A methionine on a β-strand, flanked in sequence by a glutamate and an alanine, was the most distinctive residue of the site studied here. The target was methionine–tRNA ligase from Candidatus Roizmanbacteria, possibly a single domain of it, and the binder was a helical miniprotein of 87 residues. All structures were predicted, and every binding outcome was computed from them rather than measured.

Target sequence: MDKNTIGFKDFEKLDLRIGEVKDATPVEGSRKLMMLTVDFGTYREPATILAGILEIYNKEDVVGKKFIFVANLEPKEMAGALSNGMMLAADVENEPFLLEVPQKLANGSQVC

Starting binder sequence: SVEELAEAARELAEEARELGFEELEAATRELLRALEAGDRAGQRRWFRQVQDILDDIWMSSIFKRGKAYDGDFSPYRILFDYIKANQ

The predicted pose of the binder on its target:
């Protein structure tokens, strides 16, 4: 089933921001989840965000790099770890591919 | 101990049943049988399935609008620590 068409007001609900991964560790008890510490500059406090990238990516693939995040998701918990956002990635045949953004972009910059 | 591990597997399976996660319950009961039989290869195989199912449940509840798992993770953690220590 295709997703329904939305109006711009629905899109505006998303808070999309540039974030820099400052640390990345596997979530204990999971084979898929990596726990990211994400810096959004002065926009907000650093956030812990879980990403299902562990089967393909390691810490060195993400730390120090910048990506696009949804910054306003409800917190969710899995295995004692709490996620306060979502990293955007391309889903190709059920495998995530990371969408790294330029280093010159300021942390916390709005994406639209 | 084996008795503690079997009890943890029973608790996890029962919680999964109560919360309506049939695949999780089934895989966990297979893990229980492998624990009771002393089948180490079976223990590793079925625990891997339990892990995969839990990861899928979590990913679905956040990213694909699946039902959230809000049960007690203590039994899972006991099993995880045992399997990890014996790899």
């Amino acid at each position: 089933m295709d997703k329904n068409t939305i109006g711009f007001k629905d899109f505006e609900k998303l808070d999309l921001r540039i974030g820099e991964v400052k640390d990345a560790t596997p979530v204990e008890g999971s084979r898929k989840l990596m726990m990211l510490t994400v810096d959004f500059g002065t926009y907000r406090e650093p956030a812990t965000i879980l990403a299902g990238i562990l089967e393909i990516y390691n810490k060195e693939d993400v730390v120090g790099k910048k990506f696009i995040f949804v910054a306003n998701l409800e917190p969710k918990e899995m295995a004692g770890a709490l996620s306060n956002g979502m990293m955007l990635a391309a889903d190709v045949e059920n495998e995530p591919f990371l969408l790294e953004v330029p280093q010159k972009l300021a942390n916390g910059s709005q994406v639209c | 101990s084996v008795e503690e591990l079997a009890e943890a597997a029973r608790e996890l399976a029962e919680e999964a049943r109560e919360l309506g996660f049939e695949e999780l319950e089934a895989a966990t009961r297979e893990l229980l049988r492998a624990l009771e039989a002393g089948d180490r290869a079976g223990q590793r195989r079925w625990f891997r399935q339990v892990q995969d199912i839990l990861d899928d449940i979590w990913m679905s509840s956040i990213f694909k609008r699946g039902k959230a798992y809000d049960g007690d993770f203590s039994p899972y953690r006991i099993l995880f620590d045992y399997i990890k220590a014996n790899q």

The starting design, which served as the initial running best, could not be placed reliably on the target. The first candidate combined K67E in a binder loop with F80L in helix 4, where neither old residue had assignable contacts. Its complex was predicted to be less tight than that of the running best, a tentative result because its placement was also uncertain.

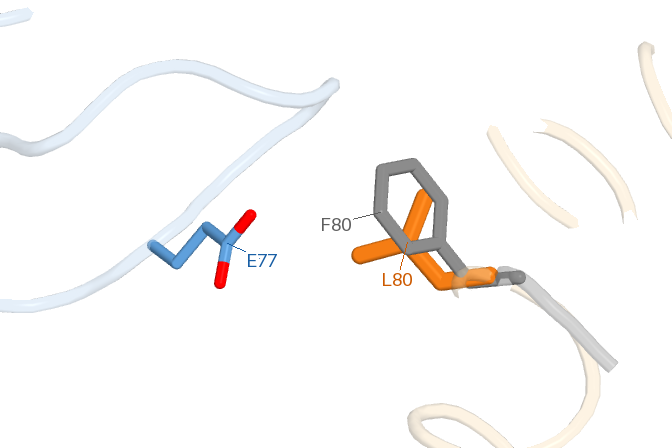
F80L near target Glu77, with the old binder overlaid on the new pose; in close-ups the old side chain is gray, the new one orange and target residues blue. The close-ups each come from a single predicted structure, whose polar contacts are dashed; the text follows the consensus of the predictions, so the two can differ.

The next candidate carried L54Y, M59Q and I62W in helix 3 and R77N in helix 4, again at positions without known partners. The substitutions reduced predicted affinity, but no dependable pose emerged to explain why.

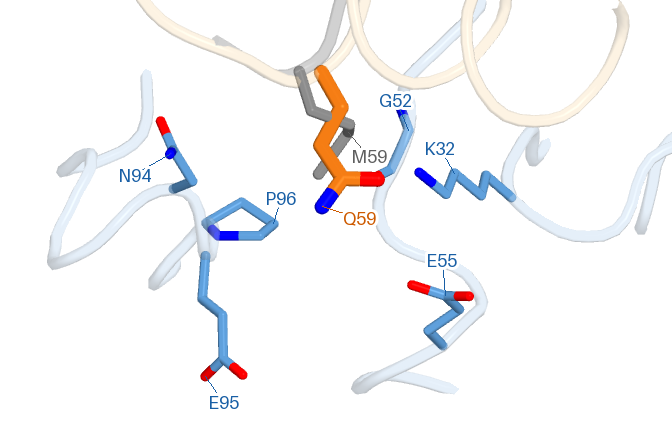
M59Q near target Lys32, Gly52 and Asn94, with the old binder overlaid on the new pose.

D52R, W58Y and I62D altered charge and ring size along the still unplaced helix 3. With them included, the binder was expected to underperform the running best, though its position remained equally doubtful.

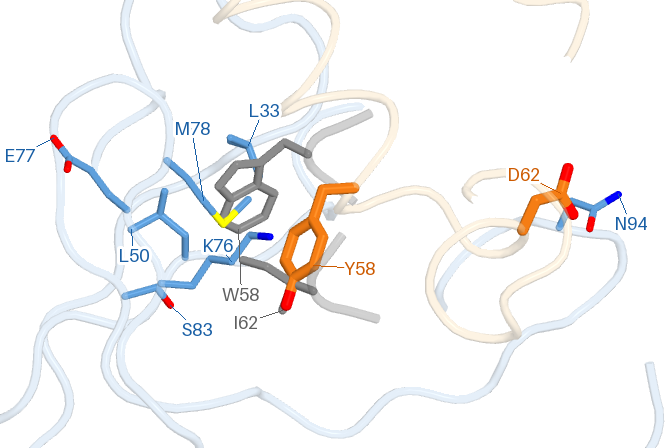
W58Y and I62D near target Leu33, Leu50, Lys76 and Met78.

F63I and F73N removed aromatic rings of unknown role from helices 3 and 4. Computed affinity worsened, once more in a comparison between uncertain poses.

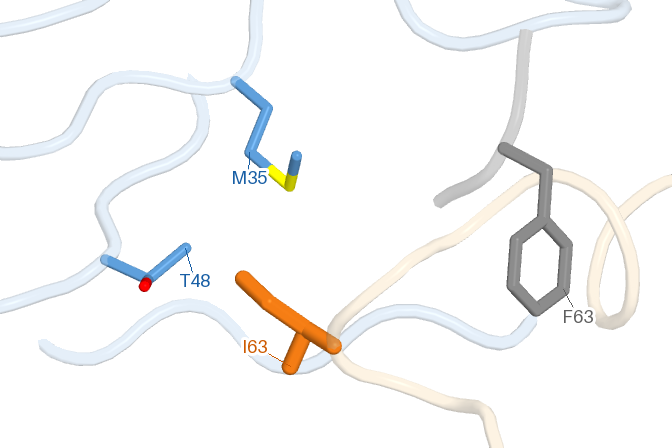
F63I near target Met35 and Thr48, with the old binder overlaid on the new pose.

A6E in helix 1 was paired with F73Y in helix 4, neither position yet having defined contacts. The complex was predicted to be tighter, and this candidate became the running best. A credible pose now appeared, with binder Tyr73 resting on target Ala79 and Gly80 and hydrogen-bonding to the backbone of target Glu28. Binder Glu6 made no lasting contact, so the tyrosine was the likelier contributor, although it was not tested alone.

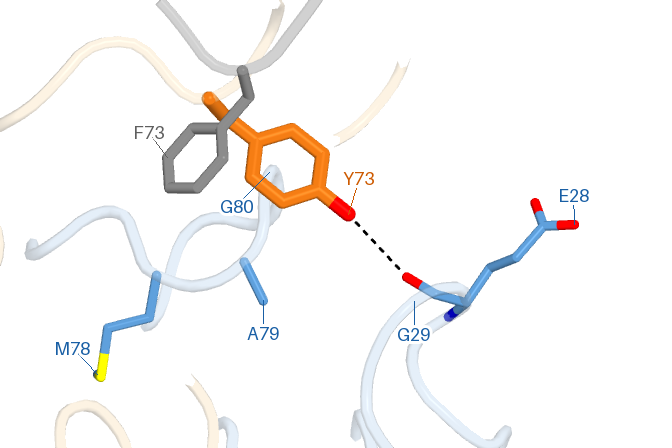
F73Y beside target Glu28, Ala79 and Gly80.

Q51S, S61W, I62L and F63L all fell in helix 3. Binder Gln51 had hydrogen-bonded to the target's Gly29 backbone and lain against its Arg31; Ser61 had grazed target Lys76 and Met78, Ile62 had packed on Met78, and Phe63 on Gly52. The substitutions greatly reduced predicted affinity. The pose became unreliable, perhaps because so much of the contacting face was altered together.

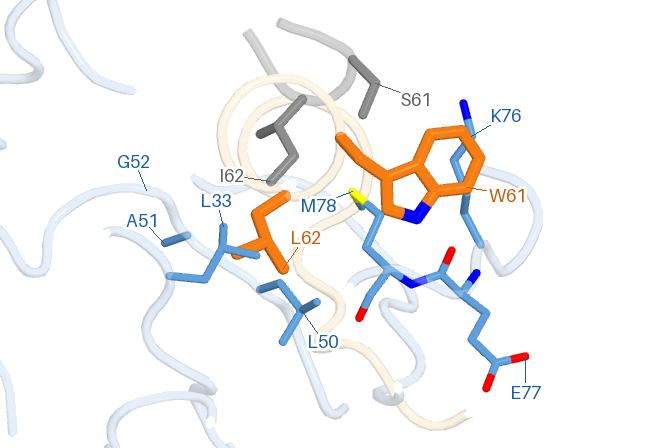
S61W and I62L near target Leu50, Lys76 and Met78, with the variant overlaid on the earlier pose.

E15Q, I62E and F80R replaced a helix 1 glutamate away from the interface, the isoleucine on target Met78, and a phenylalanine lying on target Glu28 and Gly29. This binder was expected to fall short of the running best. It lacked a trustworthy pose, possibly because charges had replaced hydrophobic contacts.

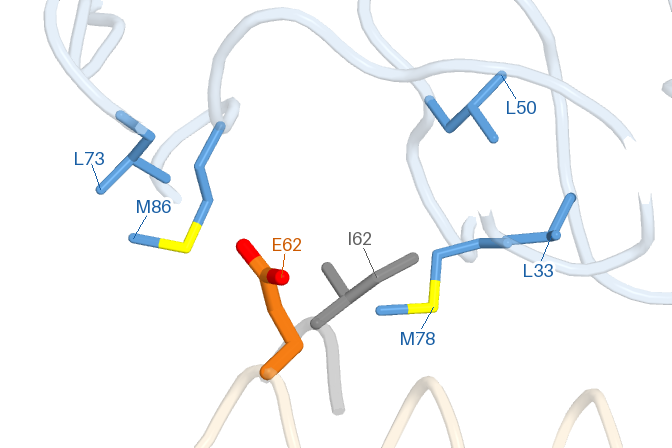
I62E near target Leu33, Leu50, Met78 and Met86.

F80R was then tested alone, exchanging the ring on target Glu28 and Gly29 for a flexible cation. Computed affinity worsened sharply. The pose was no longer secure, suggesting that this version of the binder depended on the ring's packing.

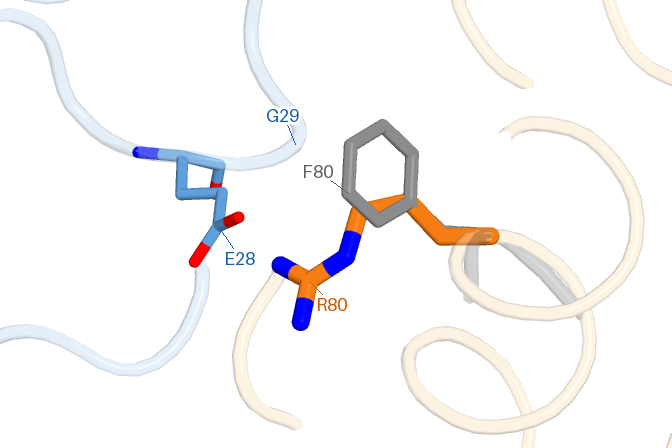
F80R beside target Glu28 and Gly29, with the variant overlaid on the earlier pose.

I62E and F80R together replaced the same side chains on target Met78 and the Glu28–Gly29 loop, with binder Glu15 left intact. The modelled complex was far less tight. Again no reliable placement was found, so the glutamate had not rescued the arginine.

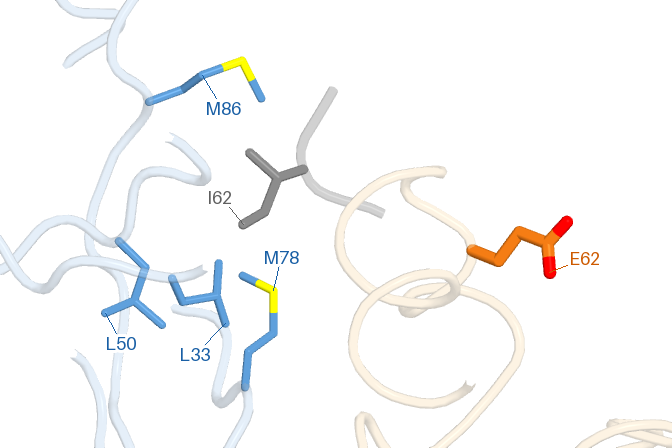
I62E near target Leu50, Met78 and Met86, with the variant overlaid on the earlier pose.

The next candidate joined I62E to F63R and R65G. Binder Ile62 and Phe63 had touched target Met78 and Gly52 respectively, while Arg65, in a loop, had no steady partner. The substitutions enhanced predicted affinity and were carried forward. Binder Glu62 still packed on target Met78, presumably through its methylene groups, and Arg63 hydrogen-bonded to the backbone of target Met87; Gly65 stayed clear. A polar bond may have been gained at little cost in packing.

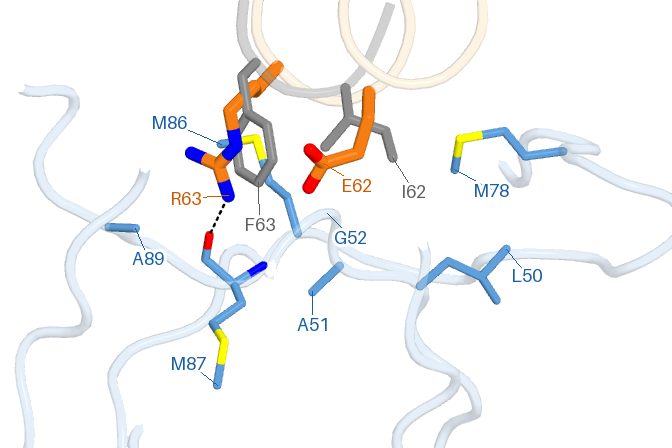
I62E and F63R near target Gly52, Met78 and Met87.

E15Q, S61Y, R77L and F80R followed. Binder Glu15 had no target partner, Ser61 made a backbone hydrogen bond to target Lys76, Arg77 formed a salt bridge with target Glu28, and Phe80 covered Glu28 and Gly29. With these changes the binder was expected to outbind the running best, which it replaced.

Binder Tyr61 now packed on target Lys76 and Met86, and Leu77 on Ala79 and Gly80. Binder Arg80 kept the loop packing and hydrogen-bonded to the target's Glu28 backbone. Elsewhere, binder Leu54 reached target Met78 and Glu62 bonded to the Gly52 backbone, while Gln51 and Tyr76 lost some packing. F80R may have been tolerated here because new contacts supported the pose and Leu77 removed a neighbouring positive charge.

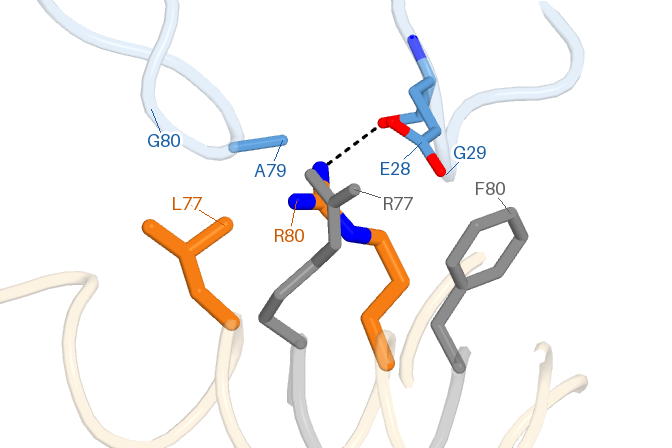
F80R and R77L beside target Glu28, Gly29, Ala79 and Gly80.

L54E alone replaced the helix 3 leucine that lay on target Met78. Computed affinity fell steeply. The glutamate scarcely reached the methionine, probably because a carboxylate gives up its water reluctantly and poorly replaces a branched hydrocarbon there.

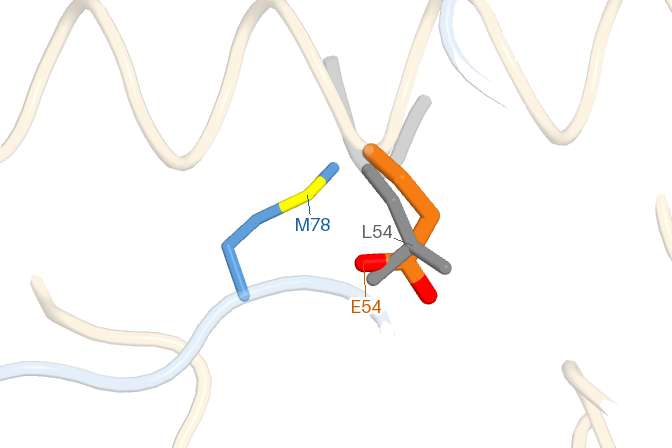
L54E beside target Met78.

T28V changed a helix 2 threonine that had no steady target contact. The complex was predicted to be tighter, and the change was kept. The valine also stayed off the target, but binder Arg48 took over from Gln51 in bonding to the target's Gly29 backbone. Binder Asp81 no longer lay near the like charge of target Glu28, while Lys64 lost a salt bridge to target Asp91. Any effect was presumably indirect, through the binder's own fold.

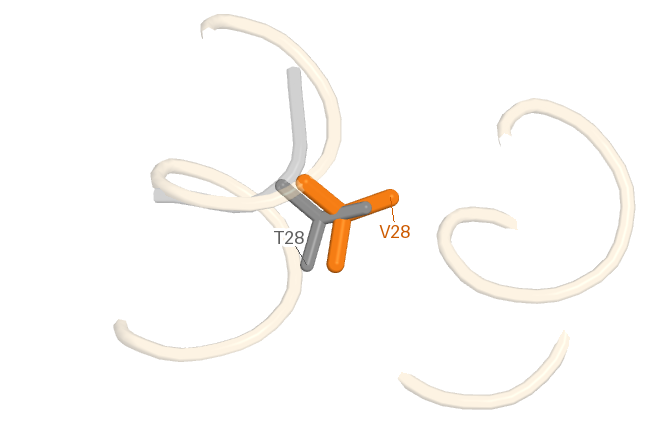
T28V, with no target residue close enough to be drawn.

L54V, Y73W and Y76W altered binder residues that packed, respectively, on target Met78, on Glu77 through Ala79, and on Ala79. The substitutions greatly reduced predicted affinity. Binder Val54 lost contact, and Trp73 and Trp76 only brushed target Glu77 and Gly29. Despite some new bonds to the target's Glu28–Gly29 loop, the valine seemed too short and the indoles too bulky.

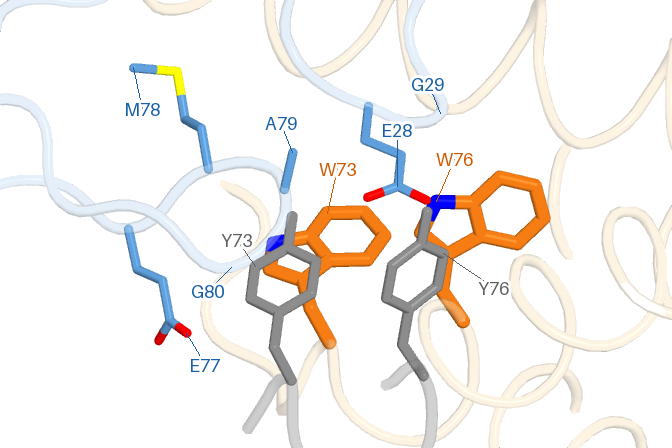
Y73W and Y76W near target Gly29, Glu77, Met78 and Ala79.

Y73R and R80N replaced the ring on target Glu77 through Ala79 and the arginine now salt-bridged to target Glu28. This binder was expected to underperform the running best by a wide margin. Binder Arg73 bonded to the target's Glu28 backbone and touched Ala79, but Asn80 merely skimmed Gly29. The pose shifted and binder Leu54 left target Met78, suggesting that the new bond could not make up for the lost ring and ion pair.

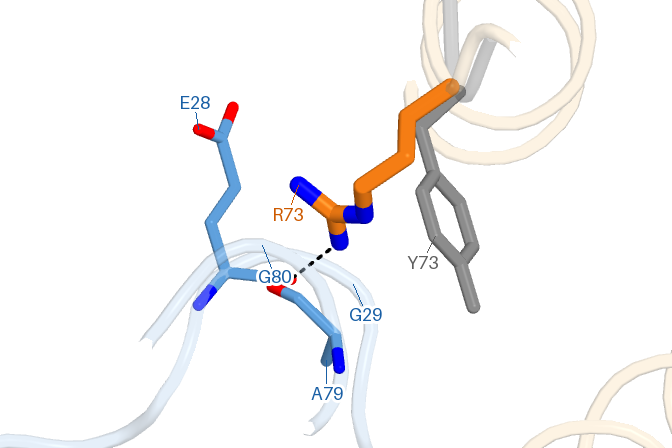
Y73R near target Glu28 and Ala79, with the old binder overlaid on the new pose.

L5T changed a helix 1 leucine outside the interface. Computed affinity was essentially maintained, and the change was not adopted. The threonine likewise had no target partner, and new packing of binder Arg63 on target Glu95 made no evident difference.

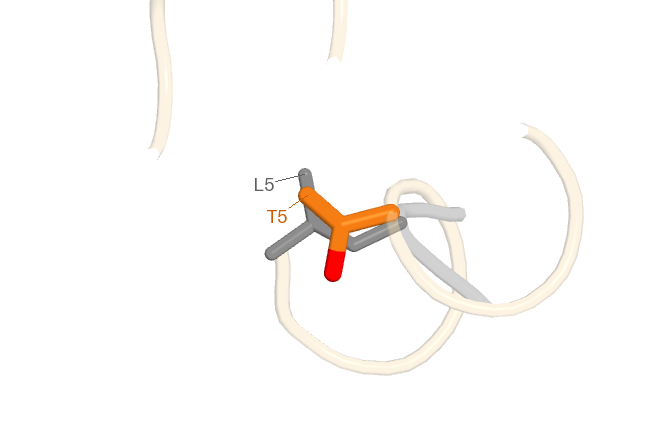
L5T, with no target residue close enough to be drawn.

R63Q and Y73I replaced the arginine then resting on target Pro96 and the tyrosine on Glu77 through Ala79. The predicted complex was much less tight. Binder Gln63 only grazed target Gly52 and Met86, and Ile73 grazed Gly80. As the pose shifted, binder Leu54 lost target Met78 and Trp58 lost Leu50. The shorter side chains probably lacked the reach to hold the helices in register.

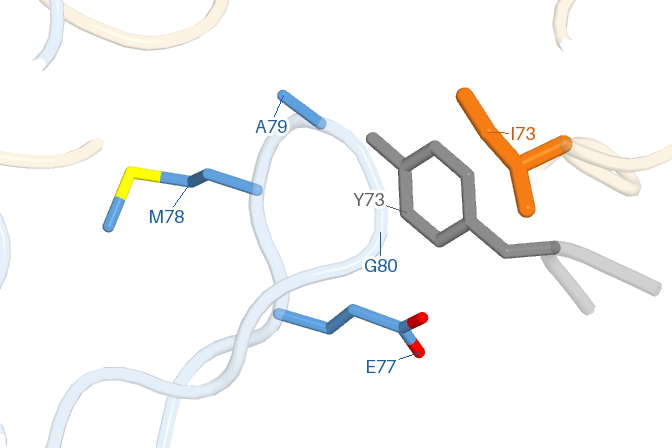
Y73I near target Glu77, Met78, Ala79 and Gly80.

L54S, D56S, W58F and R80K came next. Binder Leu54 had touched target Met78, while Asp56 and Arg80 had paired with target Lys32 and Glu28. Binder Trp58 had nestled among target Leu33, Leu50, Lys76, Met78 and Ser83. The substitutions sharply reduced predicted affinity. In a different pose, binder Phe58 lay on target Gly80, Ser56 bonded to target Glu28, and Ser54 and Lys80 had no steady partners. Losing the broad indole plausibly mattered, but its share could not be separated.

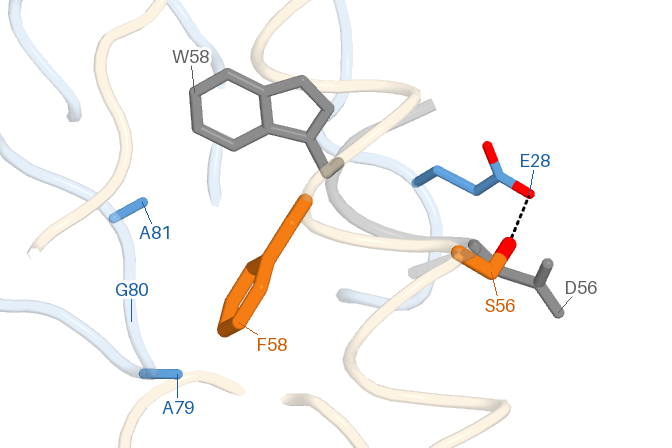
W58F and D56S near target Glu28 and Gly80, with the old binder overlaid on the new pose.

L31F changed a helix 2 leucine without target contacts, and Y73F removed the hydroxyl from the ring on target Glu77 through Ala79. With both included, the binder was expected to outbind the running best, and both were kept. Binder Phe73 preserved the packing, so the hydroxyl appeared dispensable in this pose, while Phe31 stayed off the target. Binder Glu62, Arg63 and Lys64 gained contacts with target Met86, Glu95 and Asn94 respectively, though neither change directly explained these.

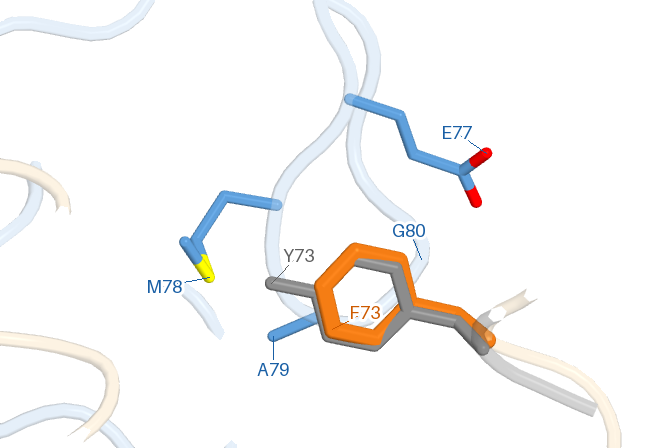
Y73F beside target Glu77, Met78 and Ala79.

This last candidate was the best overall, with a confidently modelled interface and far better predicted binding than the start. It carried A6E, E15Q, T28V, L31F, S61Y, I62E, F63R, R65G, R77L and F80R, with position 73 returned to phenylalanine.

Final binder sequence: SVEELEEAARELAEQARELGFEELEAAVREFLRALEAGDRAGQRRWFRQVQDILDDIWMSYERKGGKAYDGDFSPYLILRDYIKANQ

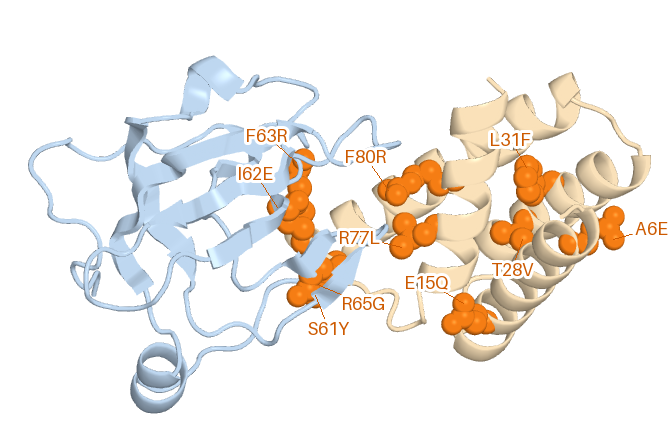
The final complex, with the target pale blue, the binder pale orange and side chains that differ from the start as orange spheres.

The predictions favored a binder that enclosed target Met78 with leucine at position 54, tryptophan at 58 and a single aromatic ring at 73. Of these, only the leucine was tested by a lone change. Binder Tyr61 extended this core over target Lys76 and Met86, while Tyr76 and Leu77 covered the small target residues Ala79 and Gly80.

Around the core, the models favored complementary charges and hydrogen bonds. Binder Asp52 and Asp56 paired with target Arg31 and Lys32, and Asp55 bonded to the Ser30–Lys32 loop. Binder Arg48 and Glu62 bonded to the target backbone at Gly29 and Gly52. Binder Arg63 and Lys64 engaged target Asp91 and Asn94, Asp70 met target Lys76, and Arg80 and Lys84 met target Glu28.

The predictions disfavored a charge at binder position 54 and, within combined changes, smaller residues at 54 or 58 and tryptophan or non-aromatic residues at 73. They also argued against giving up Phe80 without supporting contacts, since arginine there was favored only once the surrounding interface had changed.